User: The target is an archaeal SAM-dependent methyltransferase, possibly just one domain of it: MPDEIATLYRIGTVVSVEGDLSTIRVEPDYVDGLYRIDTADYLDILFWIPLDRGVLRVHPHGDPERKLRGVFSTRSPVRPNPIGLTRVKLVSHDGATIVVRGLDALIDTAVVDIKIGEGPTHGN

The starting nanobody, numbered sequentially along its chain, is: EVQLVESGGGLVQPGGSLRLSCAASGSISIVIIMAWYRQAPGKGRELVAGIYGNGSTNYADSVKGRFTISRDNAKNTLYLQMNSLRPEDTAVYYCAFHAWDDYGDRFRAYWGQGTLVTVSS

Structure prediction before any mutation:
């Protein structure tokens, strides 16, 4: 059985996606955490993806011709805590909402954390 | 390379039903989310329904209770059962398979060509 250590809070929700723009609404209890968020150009959005949590090895890109790698040697959300991590451009902030560019999460996706980022994603 | 082909669209009267299918072929990356989107004339593309890797589902409010997403992993096929259709459901419907792109640290979506659904008297 997994050793459960903490409760993860939904701090926000993806409420709309239009093209490459996504709107995140931060939950009322956490809106104060957006204070001065507009000083950042880039954010890291951490979000929960409902996946099989027992997978520990994957073929990169799902290609069976590639050697298996352990999930911790990848950036894939396929892992025991399937948290997606995406570097996004902050476009705007208004009250409880932020608009970001480059988040590829579905509407109603739970956001579990937001951190400021340091420029565009690596690998570019 | 993944190729997605939708089928099952057509003209149907209000209150009618249609079943859309999306067949996937080719080499598939780790597909994490399978989804149906739609685009009505003059509007943006919107999510209709998604199904996650663990089988859980997500629906737009406008279709809850009327549409059902499902998949058949053995046939590599995604379905959308559309019941109680309304004129506002008229759109081109697209399937999408969302895979994680390890090189770009982001989802990559593979899209079908679309199938037209027209709900009209």
């Amino acid at each position: 059985m997994p050793d459960e250590i903490a409760t993860l809070y939904r701090i926000g929700t993806v409420v709309s996606v239009e093209g490459d723009l996504s709107t995140i609404r931060v939950e009322p209890d956490y809106v104060d955490g957006l204070y001065r968020i507009d000083t950042a150009d880039y954010l890291d959005i951490l979000f929960w993806i409902p996946l099989d949590r027992g997978v520990l090895r994957v073929h990169p890109h799902g290609d069976p011709e590639r050697k298996l790698r352990g999930v911790f040697s990848t950036r894939s959300p396929v892992r025991p805590n399937p948290i997606g991590l995406t570097r996004v451009k902050l476009v705007s902030h208004d009250g409880a909402t932020i608009v970001v560019r480059g988040l590829d999460a579905l509407i109603d996706t739970a956001v579990v954390d937001i951190k400021i980022g340091e420029g565009p994603t690596h690998g570019n | 390379e993944v190729q997605l082909v939708e089928s099952g669209g057509g003209l149907v009267q209000p209150g009618g039903s249609l079943r859309l299918s999306c067949a996937a072929s080719g080499s598939i990356s780790i597909v994490i989310i399978m989804a149906w989107y739609r685009q009505a004339p003059g509007k943006g593309r919107e999510l209709v329904a998604g199904i996650y890797g663990n089988g859980s589902t997500n629906y737009a409010d406008s279709v809850k209770g009327r549409f059902t997403i499902s998949r058949d992993n053995a046939k590599n096929t995604l379905y959308l059962q559309m019941n109680s259709l309304r004129p506002e459901d008229t759109a081109v419907y697209y399937c999408a398979f969302h895979a994680w792109d390890d090189y770009g640290d982001r989802f990559r979506a593979y899209w079908g060509q679309g199938t037209l659904v027209t709900v009209s008297s």

Advisor: All structures and binding effects discussed here are computed, not measured.

User: What happens with the binder substitutions asparagine 54 to histidine, aspartate 102 to valine and phenylalanine 107 to tyrosine?

Advisor: Asn54, in CDR2, lies against target Pro50 and Leu51, with a backbone hydrogen bond to Pro50. In CDR3, Asp102 touches target His61, and Phe107 meets target Phe47, Ile49 and Asp104. Predicted affinity is lower, so the starting design remains the current lead. The mutant has no reliable pose, leaving the cause unclear.

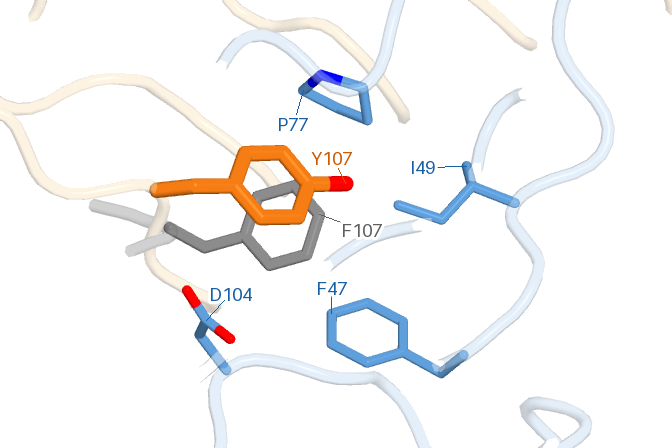
Phenylalanine 107 to tyrosine near target Phe47, Ile49, Pro77 and Asp104, with the old side chain gray, the new one orange and target residues blue. In every panel, a dashed line is a polar contact in that particular model; the text goes by what most predictions agree on, which may be fewer bonds.

User: What about tyrosine 52 to phenylalanine, asparagine 54 to serine and tyrosine 59 to arginine?

Advisor: All are in CDR2. Tyr52 rests on target Pro50 and Leu106, Asn54 adjoins Pro50, and Tyr59 makes no lasting contact. The modelled interaction gets weaker. Its placement is uncertain, though trimming both residues beside Pro50 may loosen this loop's fit.

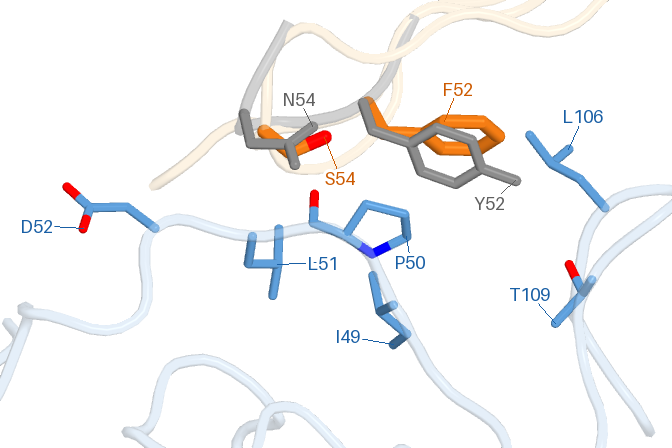
Asparagine 54 to serine and tyrosine 52 to phenylalanine, overlaid on the earlier pose near target Pro50, Leu51 and Leu106.

User: And isoleucine 32 to threonine, tyrosine 52 to leucine and arginine 106 to leucine?

Advisor: Ile32, in CDR1, touches target Leu51, Tyr52 covers target Pro50 and Leu106, and CDR3's Arg106 has no steady partner. This mutant is far inferior by the score. No dependable pose emerges, but a polar threonine and a missing ring could both suit these hydrophobic neighbors poorly.

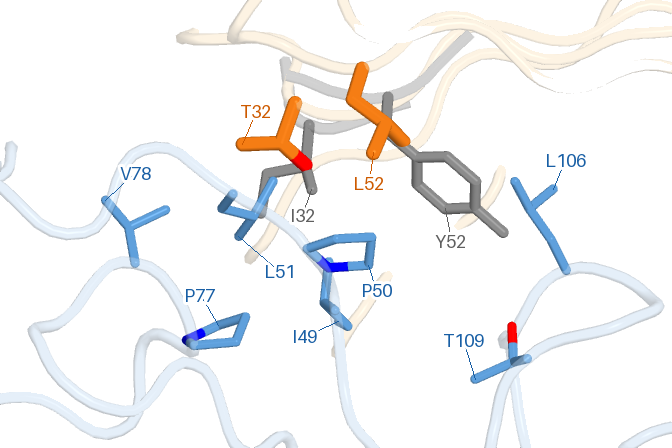
Isoleucine 32 to threonine and tyrosine 52 to leucine near target Pro50, Leu51 and Leu106.

User: How do isoleucine 28 to threonine, tyrosine 52 to isoleucine and aspartate 105 to glutamate fare?

Advisor: CDR1's Ile28 grazes target Gly62, Tyr52 sits on target Pro50 and Leu106, and CDR3's Asp105 forms a salt bridge with target Arg75. Predicted affinity is much lower. The binder cannot be placed with confidence. Glutamate preserves the charge, so suspicion falls more on replacing Tyr52.

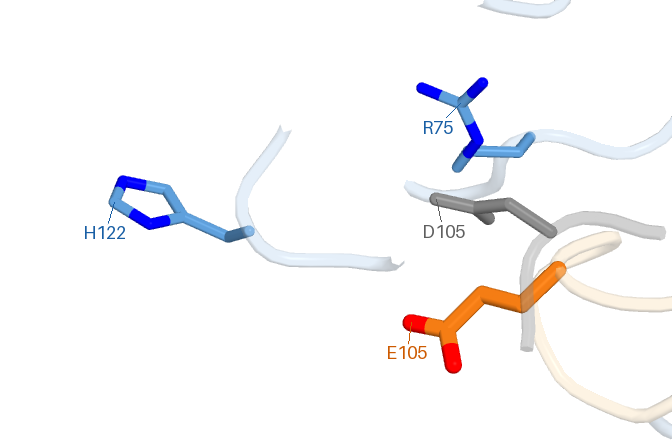
Aspartate 105 to glutamate beside target Arg75 and His122.

User: What of histidine 98 to glutamine, tryptophan 100 to tyrosine and tyrosine 103 to arginine?

Advisor: In CDR3, His98 brushes target Leu106, Trp100 lies across target Arg75, Ser76 and Pro77, and Tyr103 touches target His61. The modelled interaction gets stronger, making this the current lead. Gln98 presses on Leu106 and hydrogen-bonds to the backbone of target Asp104, while Tyr100 and Arg103 keep their predecessors' partners. Binder Asp102 also gains hydrogen bonding to His61. These polar links may explain the gain, though no substitution is isolated.

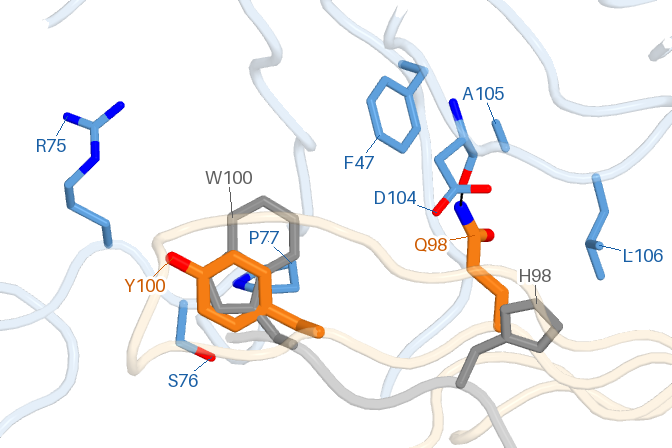
Tryptophan 100 to tyrosine and histidine 98 to glutamine near target Arg75, Pro77, Asp104 and Leu106.

User: What comes of isoleucine 33 to leucine, glycine 53 to phenylalanine and arginine 108 to glycine?

Advisor: CDR1's Ile33 contacts target Leu106, CDR2's Gly53 skims target Pro50 and Leu51, and CDR3's Arg108 just reaches target Asp104. Against the current lead, predicted affinity is far lower. There is no trustworthy pose, but a ring in place of glycine could crowd the Pro50 loop.

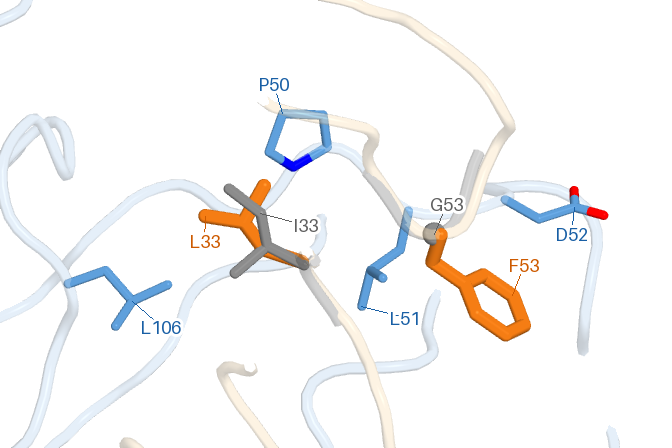
Glycine 53 to phenylalanine and isoleucine 33 to leucine, overlaid on the earlier pose near target Pro50, Leu51 and Leu106.

User: And tyrosine 52 to phenylalanine, glycine 53 to arginine and tyrosine 100 to arginine?

Advisor: Tyr52 and Gly53 border target Pro50, and Tyr100 covers target Arg75 through Pro77. The modelled interaction gets much weaker. With the pose unresolved, I can only suggest crowding at binder position 53, or repulsion between Arg100 and target Arg75.

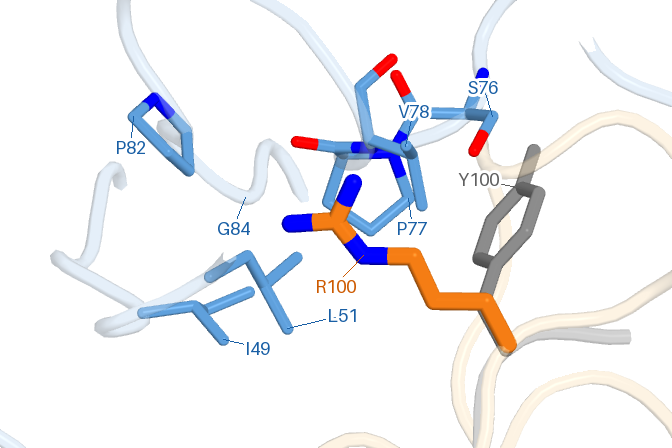
Tyrosine 100 to arginine, overlaid on the earlier pose near target Ser76, Pro77 and Val78.

User: What about glutamine 98 to histidine, aspartate 102 to leucine and glycine 104 to glutamate?

Advisor: Gln98 hydrogen-bonds to target Asp104, Asp102 does so to target His61, and CDR3's Gly104 has no stable contact. The mutant is inferior by the score. His98 and Leu102 still touch target Leu106 and His61 respectively, and Glu104 finds no partner. The hydrogen bonds are gone, however, which suggests that packing alone does not replace them.

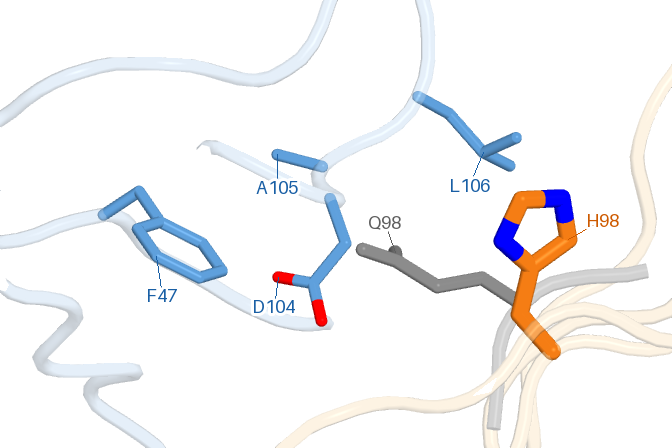
Glutamine 98 to histidine near target Phe47, Asp104 and Leu106.

User: How about glycine 53 to valine, asparagine 54 to serine and tyrosine 100 to aspartate?

Advisor: Gly53 and Asn54 face target Pro50 and Leu51, while Tyr100 rests on target Arg75 through Pro77. Predicted affinity comes out much lower, with no convincing pose. Aspartate could complement Arg75 but lacks a ring's broad surface, and the CDR2 changes may be equally responsible.

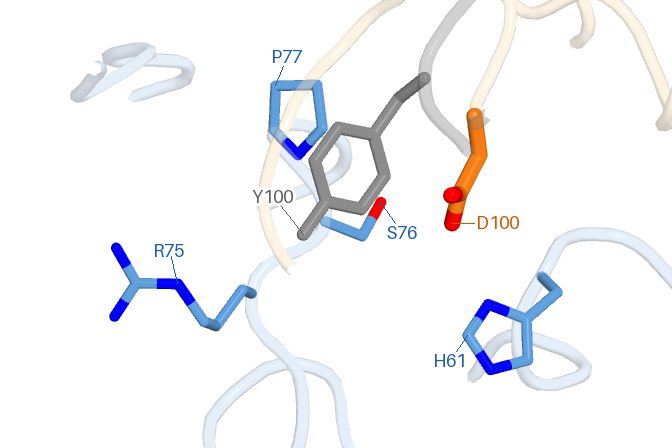
Tyrosine 100 to aspartate near target His61, Arg75, Ser76 and Pro77.

User: What happens with isoleucine 33 to threonine, glycine 104 to serine and aspartate 105 to glutamate?

Advisor: Ile33 touches target Leu106, Gly104 has no regular partner, and Asp105 pairs with target Arg75. Predicted affinity is higher, and this becomes the current lead. Thr33 still meets Leu106, and Ser104 adds no steady contact. Glu105 keeps the salt bridge and hydrogen-bonds to target His122, so its extra reach may help. Its earlier failure may reflect the accompanying substitutions.

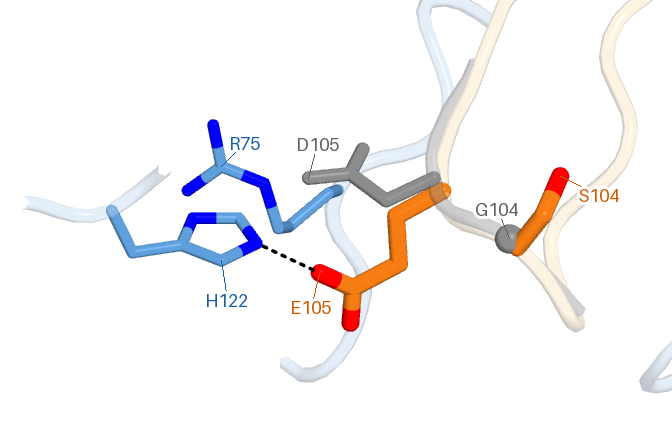
Aspartate 105 to glutamate and glycine 104 to serine near target Arg75 and His122.

User: And tyrosine 52 to leucine, alanine 96 to serine and glutamate 105 to aspartate?

Advisor: Tyr52 lies on target Pro50, Ala96 at the base of CDR3 touches target Leu106, and Glu105 links target Arg75 and His122. By the score, this is far inferior. Leu52 still meets Pro50, Ser96 hardly reaches Leu106, and Asp105 retains Arg75 but loses His122. Reduced packing and reach may add up.

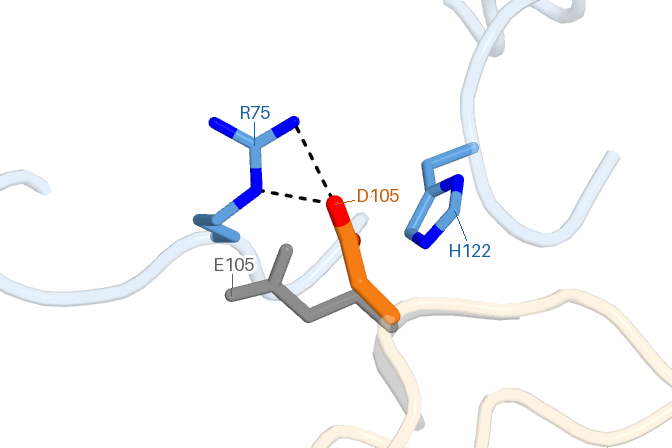
Glutamate 105 to aspartate beside target Arg75 and His122.

User: What of glycine 53 to threonine, aspartate 102 to glutamate and arginine 103 to serine?

Advisor: In the current lead, Gly53 makes a backbone hydrogen bond with target Pro50. Asp102 hydrogen-bonds to target His61, which Arg103 also touches. The modelled interaction becomes far weaker. Thr53 and neighboring Asn54 lose their bonds to Pro50, Glu102 touches target Pro60 and His61 without hydrogen bonding, and Ser103 scarcely reaches His61. Both sites seem to depend on precise geometry.

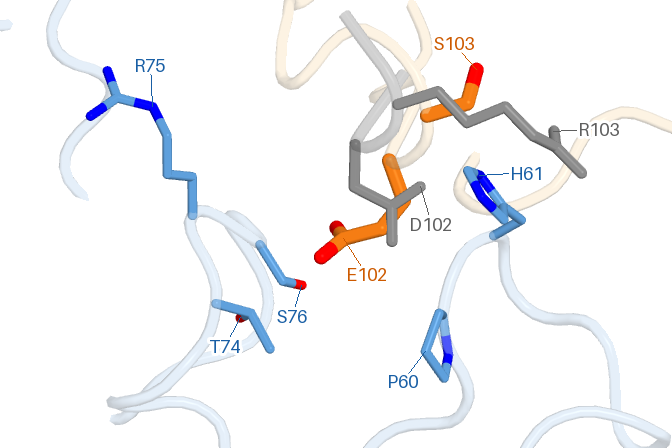
Aspartate 102 to glutamate and arginine 103 to serine near target Pro60, His61 and Arg75.

User: How do isoleucine 32 to serine, asparagine 54 to threonine and tyrosine 100 to alanine fare?

Advisor: Ile32 now contacts target Ile49, Leu51 and Pro77, Asn54 bonds to target Pro50, and Tyr100 spans target Arg75 through Pro77. Predicted affinity is much lower. Ser32 keeps only Leu51, Thr54 loses the bond, and Ala100 has no steady contact. Binder Asp102 and Arg103 also lose interactions with target His61. Despite new contacts elsewhere, the smaller side chains probably leave too much surface uncovered.

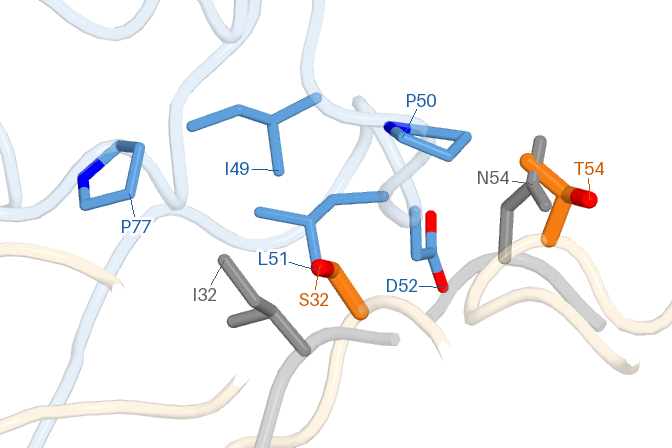
Isoleucine 32 to serine and asparagine 54 to threonine near target Ile49, Pro50, Leu51 and Pro77.

User: What about glycine 53 to alanine, asparagine 58 to leucine and phenylalanine 107 to tyrosine?

Advisor: Gly53 bonds to target Pro50, CDR2's Asn58 grazes target Asp108, and Phe107 nestles among target Phe47, Ile49, Pro77, Gly84 and Asp104. The mutant is far inferior by the score. Tyr107 keeps all those neighbors except Asp104, and Leu58 has no steady partner. Ala53 and Asn54 lose their Pro50 bonds, suggesting that even a methyl group at 53 disturbs the backbone pairing.

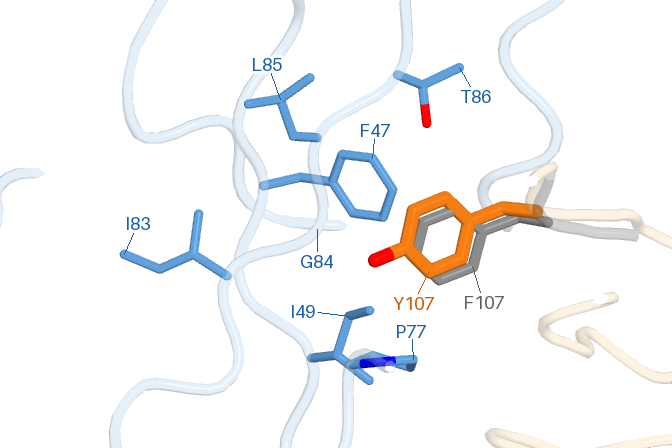
Phenylalanine 107 to tyrosine among target Phe47, Ile49, Pro77 and Gly84.

User: And asparagine 54 to histidine, glutamine 98 to leucine and phenylalanine 107 to methionine?

Advisor: Asn54 bonds to target Pro50, Gln98 bonds to target Asp104, and Phe107 occupies the largely hydrophobic site by target Phe47. The modelled interaction gets weaker. His54 bonds to the backbone of target Asp52 instead, and Gly53 also loses Pro50. Leu98 touches target Leu106 without a hydrogen bond, and Met107 retains only target Pro77. The new bond apparently cannot offset these losses.

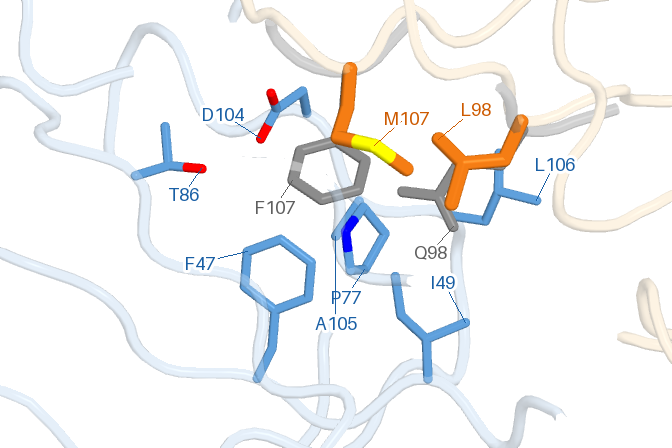
Phenylalanine 107 to methionine and glutamine 98 to leucine near target Phe47, Pro77, Asp104 and Leu106.

User: What comes of tyrosine 52 to threonine, tyrosine 100 to leucine and arginine 103 to phenylalanine?

Advisor: On the target, Tyr52 touches Pro50, Tyr100 touches Arg75 through Pro77, and Arg103 touches His61. Predicted affinity is far lower. No reliable pose is available to explain it, although losing the tyrosine rings is a plausible cause.

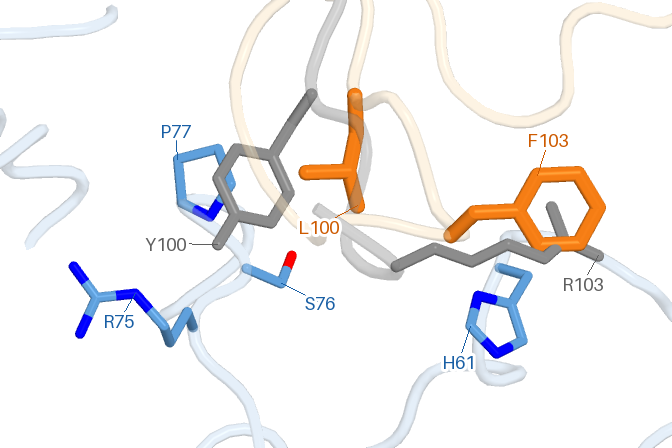
Tyrosine 100 to leucine and arginine 103 to phenylalanine near target His61, Arg75, Ser76 and Pro77.

User: How about valine 31 to leucine, isoleucine 32 to valine and tyrosine 100 to tryptophan?

Advisor: CDR1's Val31 has no lasting contact, Ile32 meets target Ile49, Leu51 and Pro77, and Tyr100 covers target Arg75 through Pro77. This mutant is superior by the score and becomes the current lead. Leu31 also lacks a partner, Val32 keeps Ile49 and Leu51, and Trp100 covers the same stretch as tyrosine. Binder Phe107 gains a backbone hydrogen bond to target Asp104, while some packing on target Leu106 and Gly84 disappears. The larger ring may fit well beside a smaller valine, but the contacts do not settle the cause.

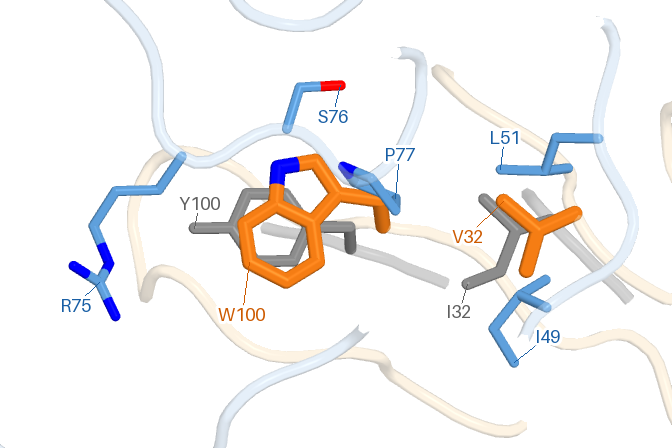
Tyrosine 100 to tryptophan and isoleucine 32 to valine near target Ile49, Leu51, Arg75 and Pro77.

User: Which design is best overall?

Advisor: That last mutant, which has a confidently modelled interface and is far superior to the start by the score. It carries forward Leu31, Val32, Thr33, Gln98, Arg103, Ser104 and Glu105, with Trp100 restored.

Its sequence is: EVQLVESGGGLVQPGGSLRLSCAASGSISILVTMAWYRQAPGKGRELVAGIYGNGSTNYADSVKGRFTISRDNAKNTLYLQMNSLRPEDTAVYYCAFQAWDDRSERFRAYWGQGTLVTVSS

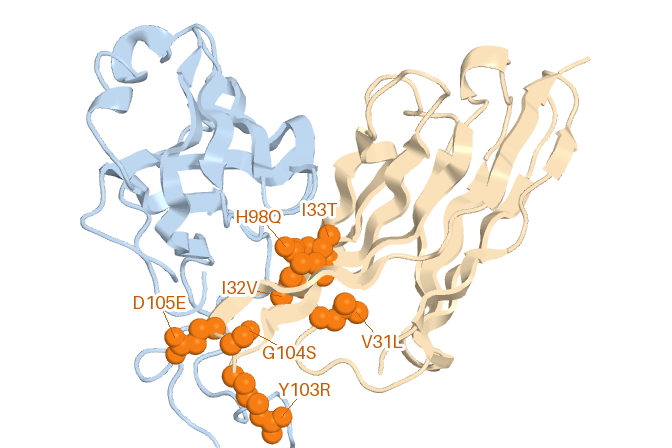
The final complex, with the target pale blue, the binder pale orange and side chains that differ from the start as orange spheres.

User: What does this target want from a binder?

Advisor: The substitutions came in groups, so individual preferences are inferences. The predictions favor an aromatic ring, tryptophan or tyrosine, at binder position 100 over target Arg75 through Pro77. They also favor Phe107 against target Phe47 and Ile49, and valine or isoleucine at binder position 32 beside target Leu51. At target Pro50, they favor keeping Tyr52 for packing, with Gly53 and Asn54 pairing backbone to backbone.

The preferred polar contacts are binder Gln98 to the backbone of target Asp104, binder Asp102 to target His61, and an acidic residue at binder position 105, probably best as glutamate, to target Arg75. Framework Tyr37, Arg45 and Leu47 add support at target Ile107 and Asp108.

The predictions argue against any side chain at binder position 53, replacing Tyr52, Asn54, Asp102 or Phe107, small polar residues at 32, and nonaromatic residues at 100.